Client: The surface this binder covers is a hydrophobic patch, partly on a helix, bordered by loops rich in charged residues. It belongs to a molluscan peptidoglycan recognition protein.

The target sequence: MSRDDLLFVSRSEWGARESREIHHMDKPVSLVFIHHTNMKSCMTLEEGCEEMRVIQNFHMDDRGWDDVGYNFLVSEGGHVFIGRDWTRVGAHTYGFNRVAIAISVMGNFTERPPSERTLQVVQNVINSGVAQGKITPDYKVYGHRDVRETDCPGDKLYAVIKAWEHAGQEPPEKPAA

The starting minibinder, 79 residues long: MLTPEEQDHFARGLVFMFEYNLKVGPPTPELERLLELAQQAREAAKTDPERANALLEEIVAQVDPDFARSVLNQPIRQE

The predicted pose of the binder on its target:
Amino acid sequence: MSRDDLLFVSRSEWGARESREIHHMDKPVSLVFIHHTNMKSCMTLEEGCEEMRVIQNFHMDDRGWDDVGYNFLVSEGGHVFIGRDWTRVGAHTYGFNRVAIAISVMGNFTERPPSERTLQVVQNVINSGVAQGKITPDYKVYGHRDVRETDCPGDKLYAVIKAWEHAGQEPPEKPAA
Amino acid sequence: MLTPEEQDHFARGLVFMFEYNLKVGPPTPELERLLELAQQAREAAKTDPERANALLEEIVAQVDPDFARSVLNQPIRQE
Repeated sequence: MSRDDLLFVSRSEWGARESREIHHMDKPVSLVFIHHTNMKSCMTLEEGCEEMRVIQNFHMDDRGWDDVGYNFLVSEGGHVFIGRDWTRVGAHTYGFNRVAIAISVMGNFTERPPSERTLQVVQNVINSGVAQGKITPDYKVYGHRDVRETDCPGDKLYAVIKAWEHAGQEPPEKPAA
Repeated sequence: MLTPEEQDHFARGLVFMFEYNLKVGPPTPELERLLELAQQAREAAKTDPERANALLEEIVAQVDPDFARSVLNQPIRQE
């Protein structure tokens, strides 16, 4: 009997650089934003590790950010790469980084959705966050496009997440300054 | 019209994506020209916003509009 165990890939395992400055999340979040990387899909662990390093270098060297911007990334191989994790403020969704967790699916999902297995992994990451008290039980899930003028997370992934039980029906409220 | 900061941001994203695609896919002369235009736009954004704008518009005319928006709308700064 197989279980939907999460295959977390630590920062040391994927070869992460040290983060520059670290800013901590103060409390559990009620918002989850789904992104896609708009880059290639990865099936093997080594492909995913290499792609993680590419993404981190882009965010740190070209954008000048402290680290890779997402809290977690999920590959079509079913791996969950730890970016900023549950406890650090991300750089993913303008105006919401301090009150949300972002999960980015590695690939471009404009013309085809992620596999059902990959989608289940994303849901399992969220469920793990709820079980750990990092995400509130009444959380809402949104796509990046719900709050920004972008096609992210791609039409096919977006359509899937809008059918989820926790999909937000109204635009999320931007946090007070 | 994009500000110089927005021009720099857009150009850097385009340079990254074009270099990435040249590396992971077959190189084409069209992609190499797009990369050169993006590199020129990045340099021009420092001192010549009109030139940077013209170069960025030339790139936008040759790529998928959804691709261009996805690059433009990544955050400029982490909060």

How do they fit together?

Consultant: The binder's first helix lays F16, M17 and Y20 over the patch formed by target M39, V54 and F58. Its fourth helix meets the target loop from R148 to D151, and its tail reaches target W65 and Y94. All structures and binding outcomes here are computed predictions, not measurements. Each mutant is built on, and compared with, the best design so far, called the baseline.

Client: Binder F16 covers that patch, M17 touches target M39, and binder D66 lies against the similarly charged target D151. What's the verdict on F16M/M17L/D66S?

Consultant: Unfavourable, with much weaker predicted binding. The mutant has no reliable placement on the target. Losing the aromatic ring may loosen the hydrophobic packing, but the three edits can't be separated.

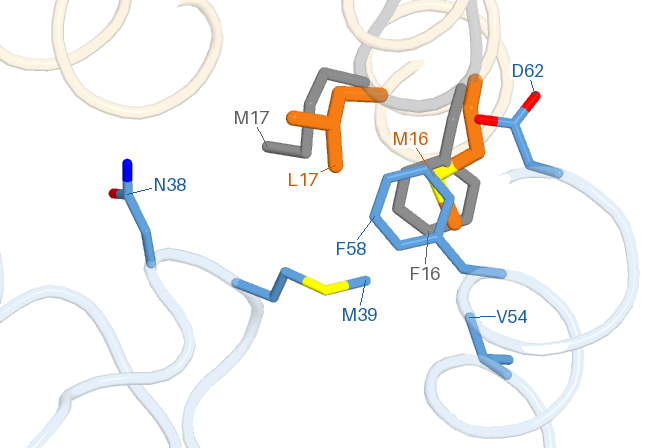
F16M/M17L near target M39, V54 and F58, with old side chains gray, new ones orange and target residues blue. Each close-up shows one of several predicted models, with close polar atoms joined by dashes; the description keeps to bonds found in a majority of the models.

Client: Binder H9 hydrogen-bonds to target R63, S70 to target N38, and Q78 to target D66 and R84. Should H9R/S70N/Q78P be considered a gain-of-binding mutant?

Consultant: No, it is predicted to lose a great deal of binding. Its position is too uncertain to read contacts from. Three hydrogen-bonding side chains change together, and proline also constrains the tail, so any could contribute.

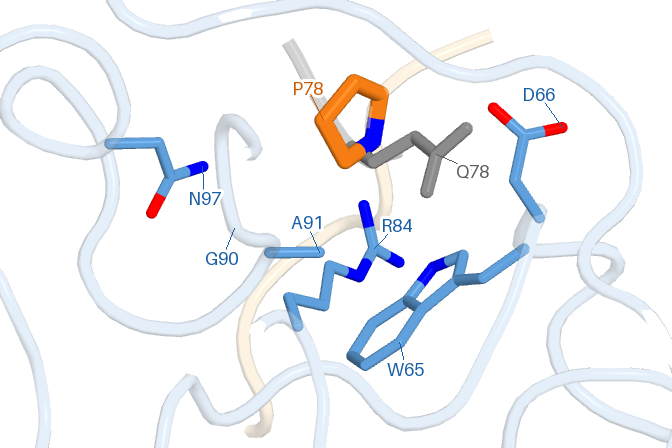
Q78P, overlaid on the earlier pose, near target W65, D66 and R84.

Client: Say we engineer in H9R alone, replacing the histidine that rests against target R63. Gain, loss, or no real change?

Consultant: A large predicted loss, again without a trustworthy binding mode. This edit is damaging by itself, probably because it brings a long, positive side chain up against the target's own arginine.

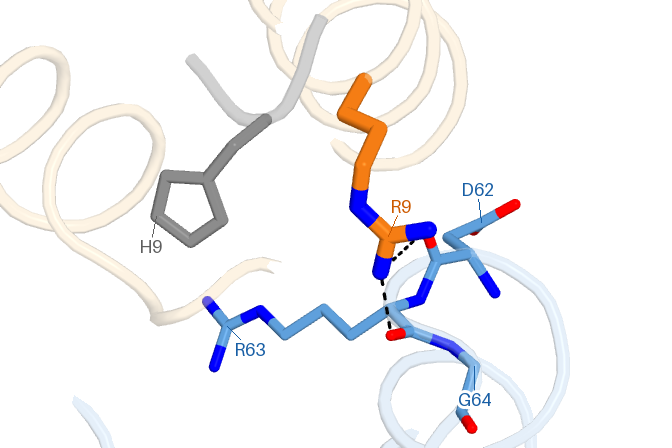
H9R beside target D62, R63 and G64.

Client: Binder S70 and Q74 hydrogen-bond to target N38 and R63 respectively, while R77 grazes target W65. How does S70D/Q74D/R77E affect affinity?

Consultant: Predicted affinity increases, and this becomes the baseline. Binder D70 hydrogen-bonds to target T150 and the backbone of D151, despite the nearby negative charge. D74 forms a salt bridge with target R63, and E77 still only grazes target W65. The new polar contacts plausibly help, though no edit is isolated.

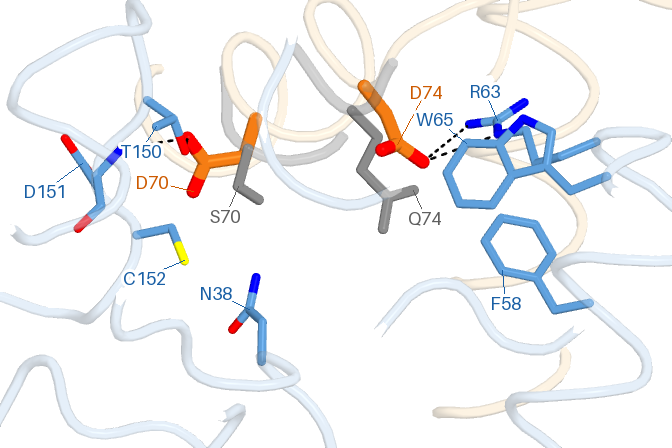
S70D/Q74D with target N38, R63, T150 and D151.

Client: What's the verdict on D70V/D74V/Q78R? It replaces both of those aspartates, plus the glutamine contacting target W65, D66, R84 and A91.

Consultant: Unfavourable: modelled binding is far weaker, and no dependable complex emerges. Valine side chains can't reproduce the aspartates' hydrogen bonds or salt bridge, which may explain it. The share due to Q78R is unknown.

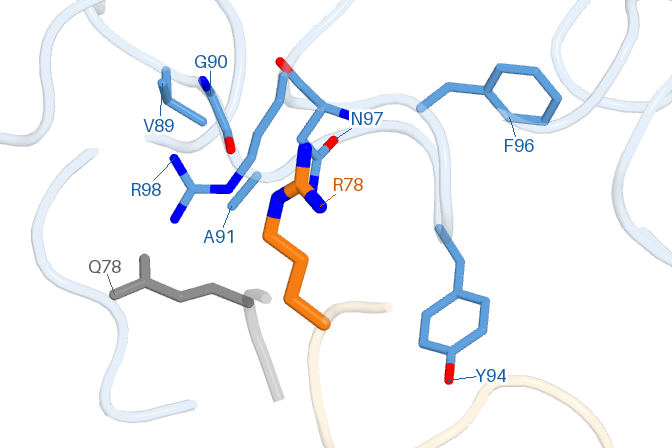
Q78R, overlaid on the earlier pose, near target A91, Y94 and N97.

Client: Binder R12 skims target D62 and R63, R69 pairs with target D151, and N73 hydrogen-bonds to target R148 and E149. Does R12K/R69N/N73R count as gaining binding?

Consultant: No, predicted binding drops sharply, leaving the contacts unresolved. Asparagine at 69 can't keep the salt bridge, and arginine at 73 might be repelled by target R148.

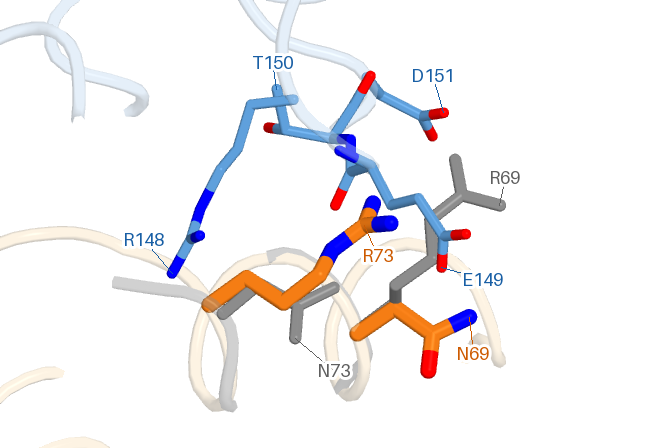
R69N/N73R, overlaid on the earlier pose, beside target R148 to D151.

Client: Say we introduce Y20F/D66N/N73E. Binder Y20 hydrogen-bonds to target E51 and the K40 backbone, binder D66 touches target D151, and N73 bonds to target R148 and E149. Gain, loss, or neither?

Consultant: A large computed loss, with no clear docking arrangement. Phenylalanine lacks tyrosine's hydrogen-bonding hydroxyl, and glutamate at 73 would add negative charge near target E149. Both are plausible causes, and D66N can't be excluded.

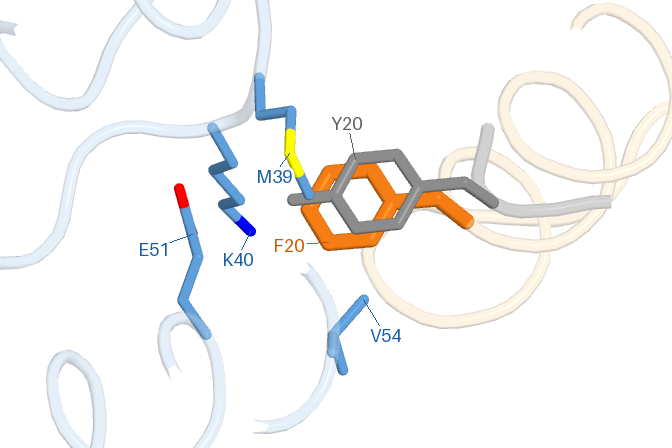
Y20F among target M39, K40, E51 and V54.

Client: Evaluate the effect on affinity of F16V alone, replacing the ring that lies on target M39, V54 and F58.

Consultant: Predicted affinity decreases steeply, and the binder can't be placed with confidence. Valine is hydrophobic but short and branched, so it probably can't span the patch as phenylalanine does.

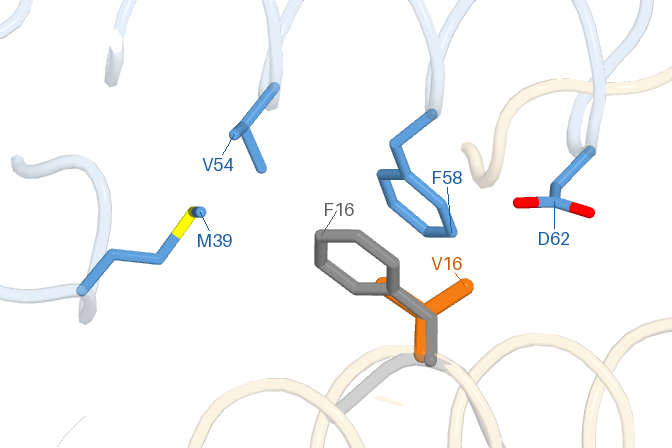
F16V, overlaid on the earlier pose, facing target M39, V54 and F58.

Client: Binder V24 leans on target K40, D74 pairs with target R63, and P75 sits against target W65. What's the verdict on V24H/D74G/P75A?

Consultant: Favourable: predicted binding improves, and all three edits join the baseline. H24 keeps the contact with target K40, G74 only brushes target R63 and W65, and A75 has no lasting partner. Elsewhere, binder H9 trades its hydrogen bonds with target R63 for one to the D62 backbone, R12 gains one to the target D61 backbone, and D70 loses its bond to the target D151 backbone. The edited residues' contacts don't explain the gain. Perhaps a more flexible chain lets the binder resettle.

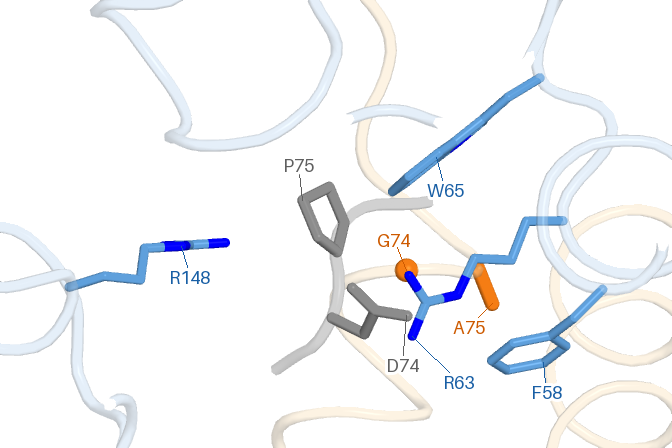
D74G/P75A near target F58, R63, W65 and R148.

Client: In this baseline, binder Q78 has no persistent contact with the target. Is Q78R by itself a gain-of-binding mutant?

Consultant: Yes, it gains predicted binding and is carried forward. R78 hydrogen-bonds to the backbone of target R63, and the backbone of binder E77 bonds to target W65, although binder D66 loses a hydrogen bond to target D151. The arginine probably anchors a loose tail. Its earlier appearance comes with two valines and a differently placed tail, so context seems to matter.

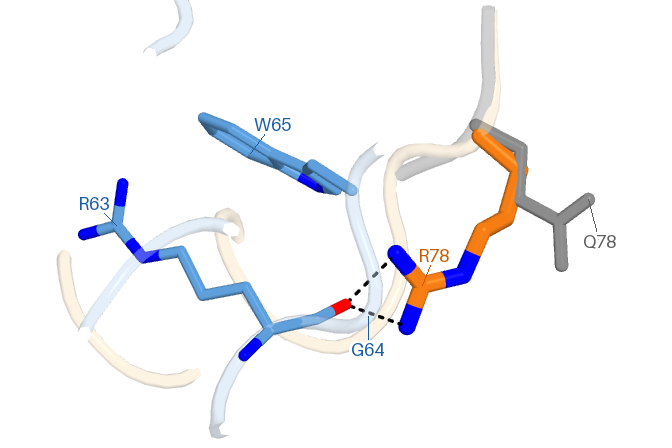
Q78R beside target R63, G64 and W65.

Client: Binder D66 touches target D151, G74 brushes target R63 and W65, and E77 now contacts target W65 and Y94 and forms a salt bridge with target R148. Say we build D66K/G74D/E77K. Gain, loss, or no real change?

Consultant: A large predicted loss. K66 still touches target D151, and D74 regains the salt bridge with target R63, but K77 disengages. Binder H9 and R12 also lose their hydrogen bonds to the target backbone. Reversing the charge beside target R148 is a likely contributor, though it isn't isolated.

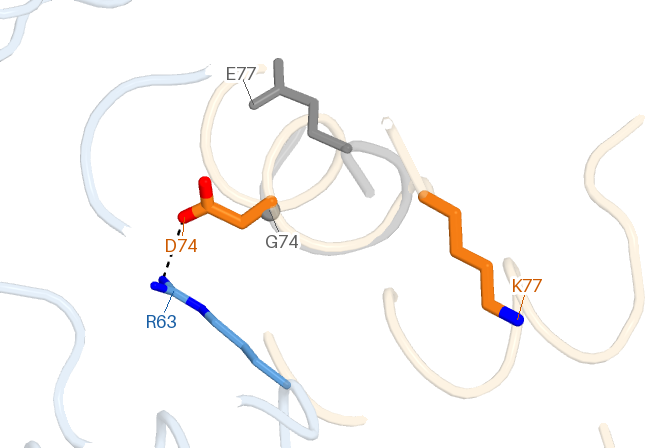
G74D/E77K with target R63, the old binder overlaid on the new pose.

Client: Evaluate R12Y/G13N/E79Y. Binder R12 pairs with target D62 and bonds to the D61 backbone, G13 lightly meets target F58 and D62, and E79 just reaches target N97.

Consultant: Computed affinity decreases greatly, and the mutant finds no convincing fit. Tyrosine at 12 gives up the salt bridge, while asparagine at 13 may crowd a spot where glycine lets the helix approach closely.

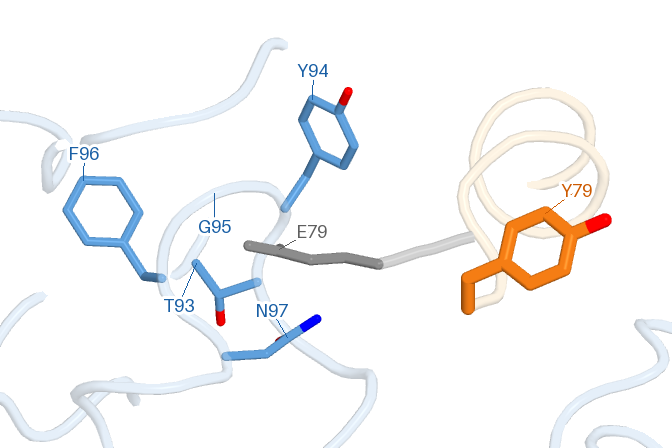
E79Y, overlaid on the earlier pose, near target Y94, G95 and N97.

Client: What's the verdict on F16I/D70T/E77W? Binder F16 covers the hydrophobic patch, D70 bonds to target T150, and E77 engages target W65, Y94 and R148.

Consultant: Unfavourable, with far weaker binding expected and no reliable contacts to inspect. Isoleucine may fit the patch poorly, as valine seems to, and tryptophan can't form the salt bridge with target R148.

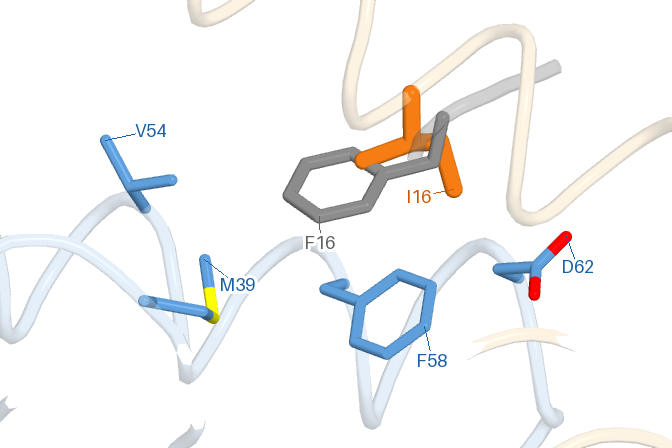
F16I facing target M39, V54 and F58.

Client: Binder R69 now forms a salt bridge with target E149, next to D70's hydrogen bond with target T150. Should R69K/D70N be considered a gain?

Consultant: No, predicted binding is about the same, so the baseline stays. K69 keeps the salt bridge, N70 keeps the hydrogen bond, and binder D66 gains one to the target D151 backbone. This suggests that lysine supplies the charge at 69 adequately, and that hydrogen bonding matters more than charge at 70.

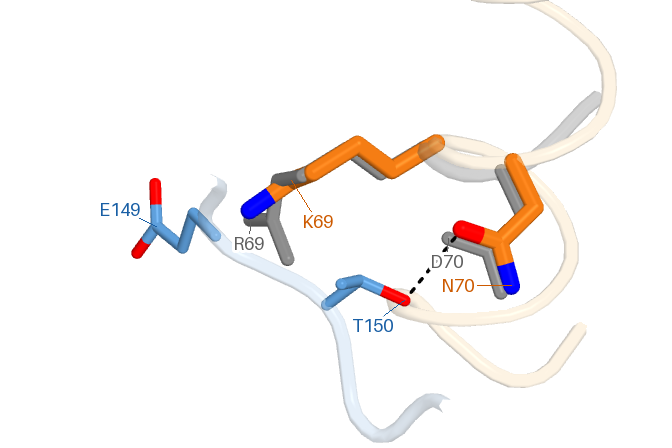
R69K/D70N beside target E149 and T150.

Client: Say we engineer in M17R/V63L. Binder M17 currently rests on target F58, while V63, in a loop, makes no regular target contact. Gain, loss, or no real change?

Consultant: A predicted gain, and both edits enter the baseline. R17 still lies against target F58 and adds a hydrogen bond to the target N38 backbone. L63 remains out of steady contact, and binder D66 regains its bond to the target D151 backbone. Arginine plausibly suits the patch's rim, with a stem for packing and a polar tip, but an indirect effect of L63 is possible.

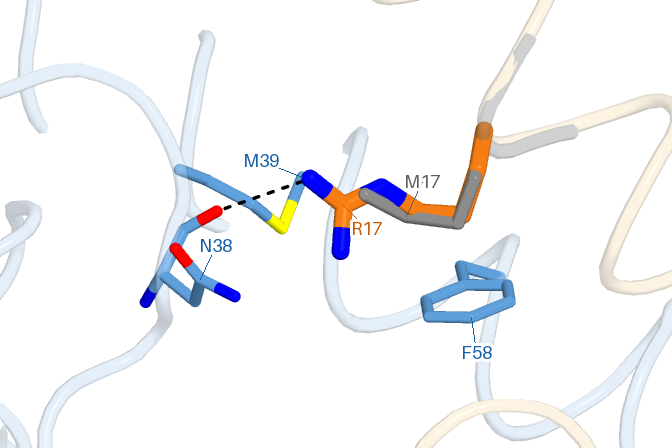
M17R with target N38, M39 and F58.

Client: Binder H9 touches target R63 and bonds to the D62 backbone, while binder D66 bonds to the backbone of target D151 despite their like charges. What does H9D/D66T do to affinity?

Consultant: Modelled affinity falls a long way. D9 loses steady contact, and T66 touches target D151 without the hydrogen bond. Binder R17 also leaves target F58. Aspartate at 9 may be repelled by target D62, and at 66 the hydrogen bond may be worth more than relief from repulsion.

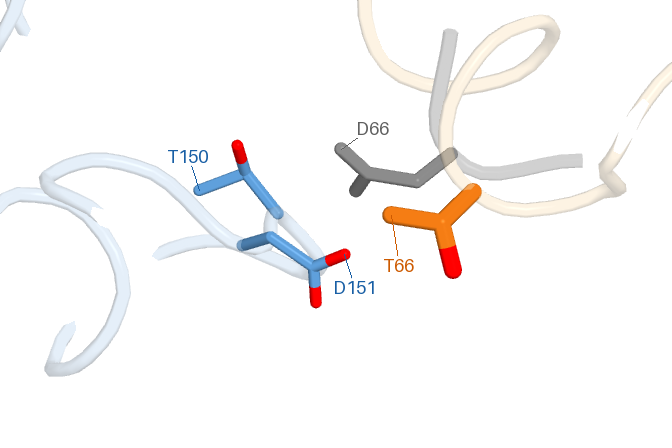
Binder edit D66T beside target T150 and D151.

Client: Binder Y20 nestles against target M39, E51 and V54, hydrogen-bonding to E51 and the K40 backbone. What's the verdict on Y20I?

Consultant: Unfavourable: predicted binding is much weaker, with no well-defined complex. Isoleucine has neither the ring nor the hydroxyl, so it probably sacrifices both packing and hydrogen bonds.

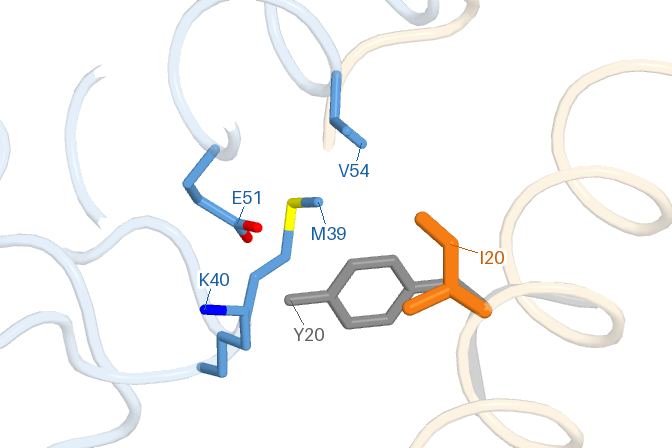
Y20I, overlaid on the earlier pose, among target M39, K40, E51 and V54.

Client: Which design comes out best overall?

Consultant: The one carrying M17R/V24H/V63L/S70D/Q74G/P75A/R77E/Q78R. It is predicted to bind far better than the start, with a confidently modelled interface.

Its sequence: MLTPEEQDHFARGLVFRFEYNLKHGPPTPELERLLELAQQAREAAKTDPERANALLEEIVAQLDPDFARDVLNGAIERE

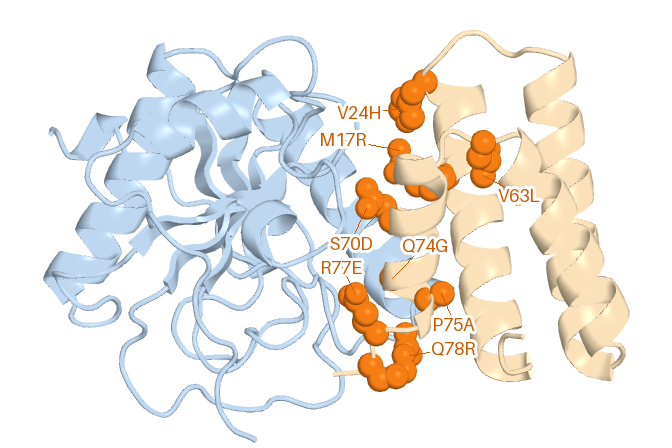
The final complex, with the target pale blue, the binder pale orange and side chains that differ from the start as orange spheres.

Client: So what does this target want from a binder?

Consultant: The predictions favour aromatic residues over target M39, V54 and F58: phenylalanine at binder position 16 and tyrosine at 20, which also bonds to target K40 and E51. They favour histidine at 9 beside target D62 and R63, and, with this tail, arginine at 78 reaching the target R63 backbone. Single edits support those four choices.

The rest is inferred from combined edits. The favoured design has arginines at 12 and 17 around the patch, aspartate at 66 bonding to the target D151 backbone, a positive residue at 69 for target E149, a hydrogen-bonding residue at 70 for target T150, and glutamate at 77 for target R148. Small residues are accommodated at 74 and 75.

The predictions argue against branched aliphatic residues at 16 or 20 and arginine at 9. More tentatively, they discourage removing the acid at 77, or replacing binder D66 simply because it sits near a like charge.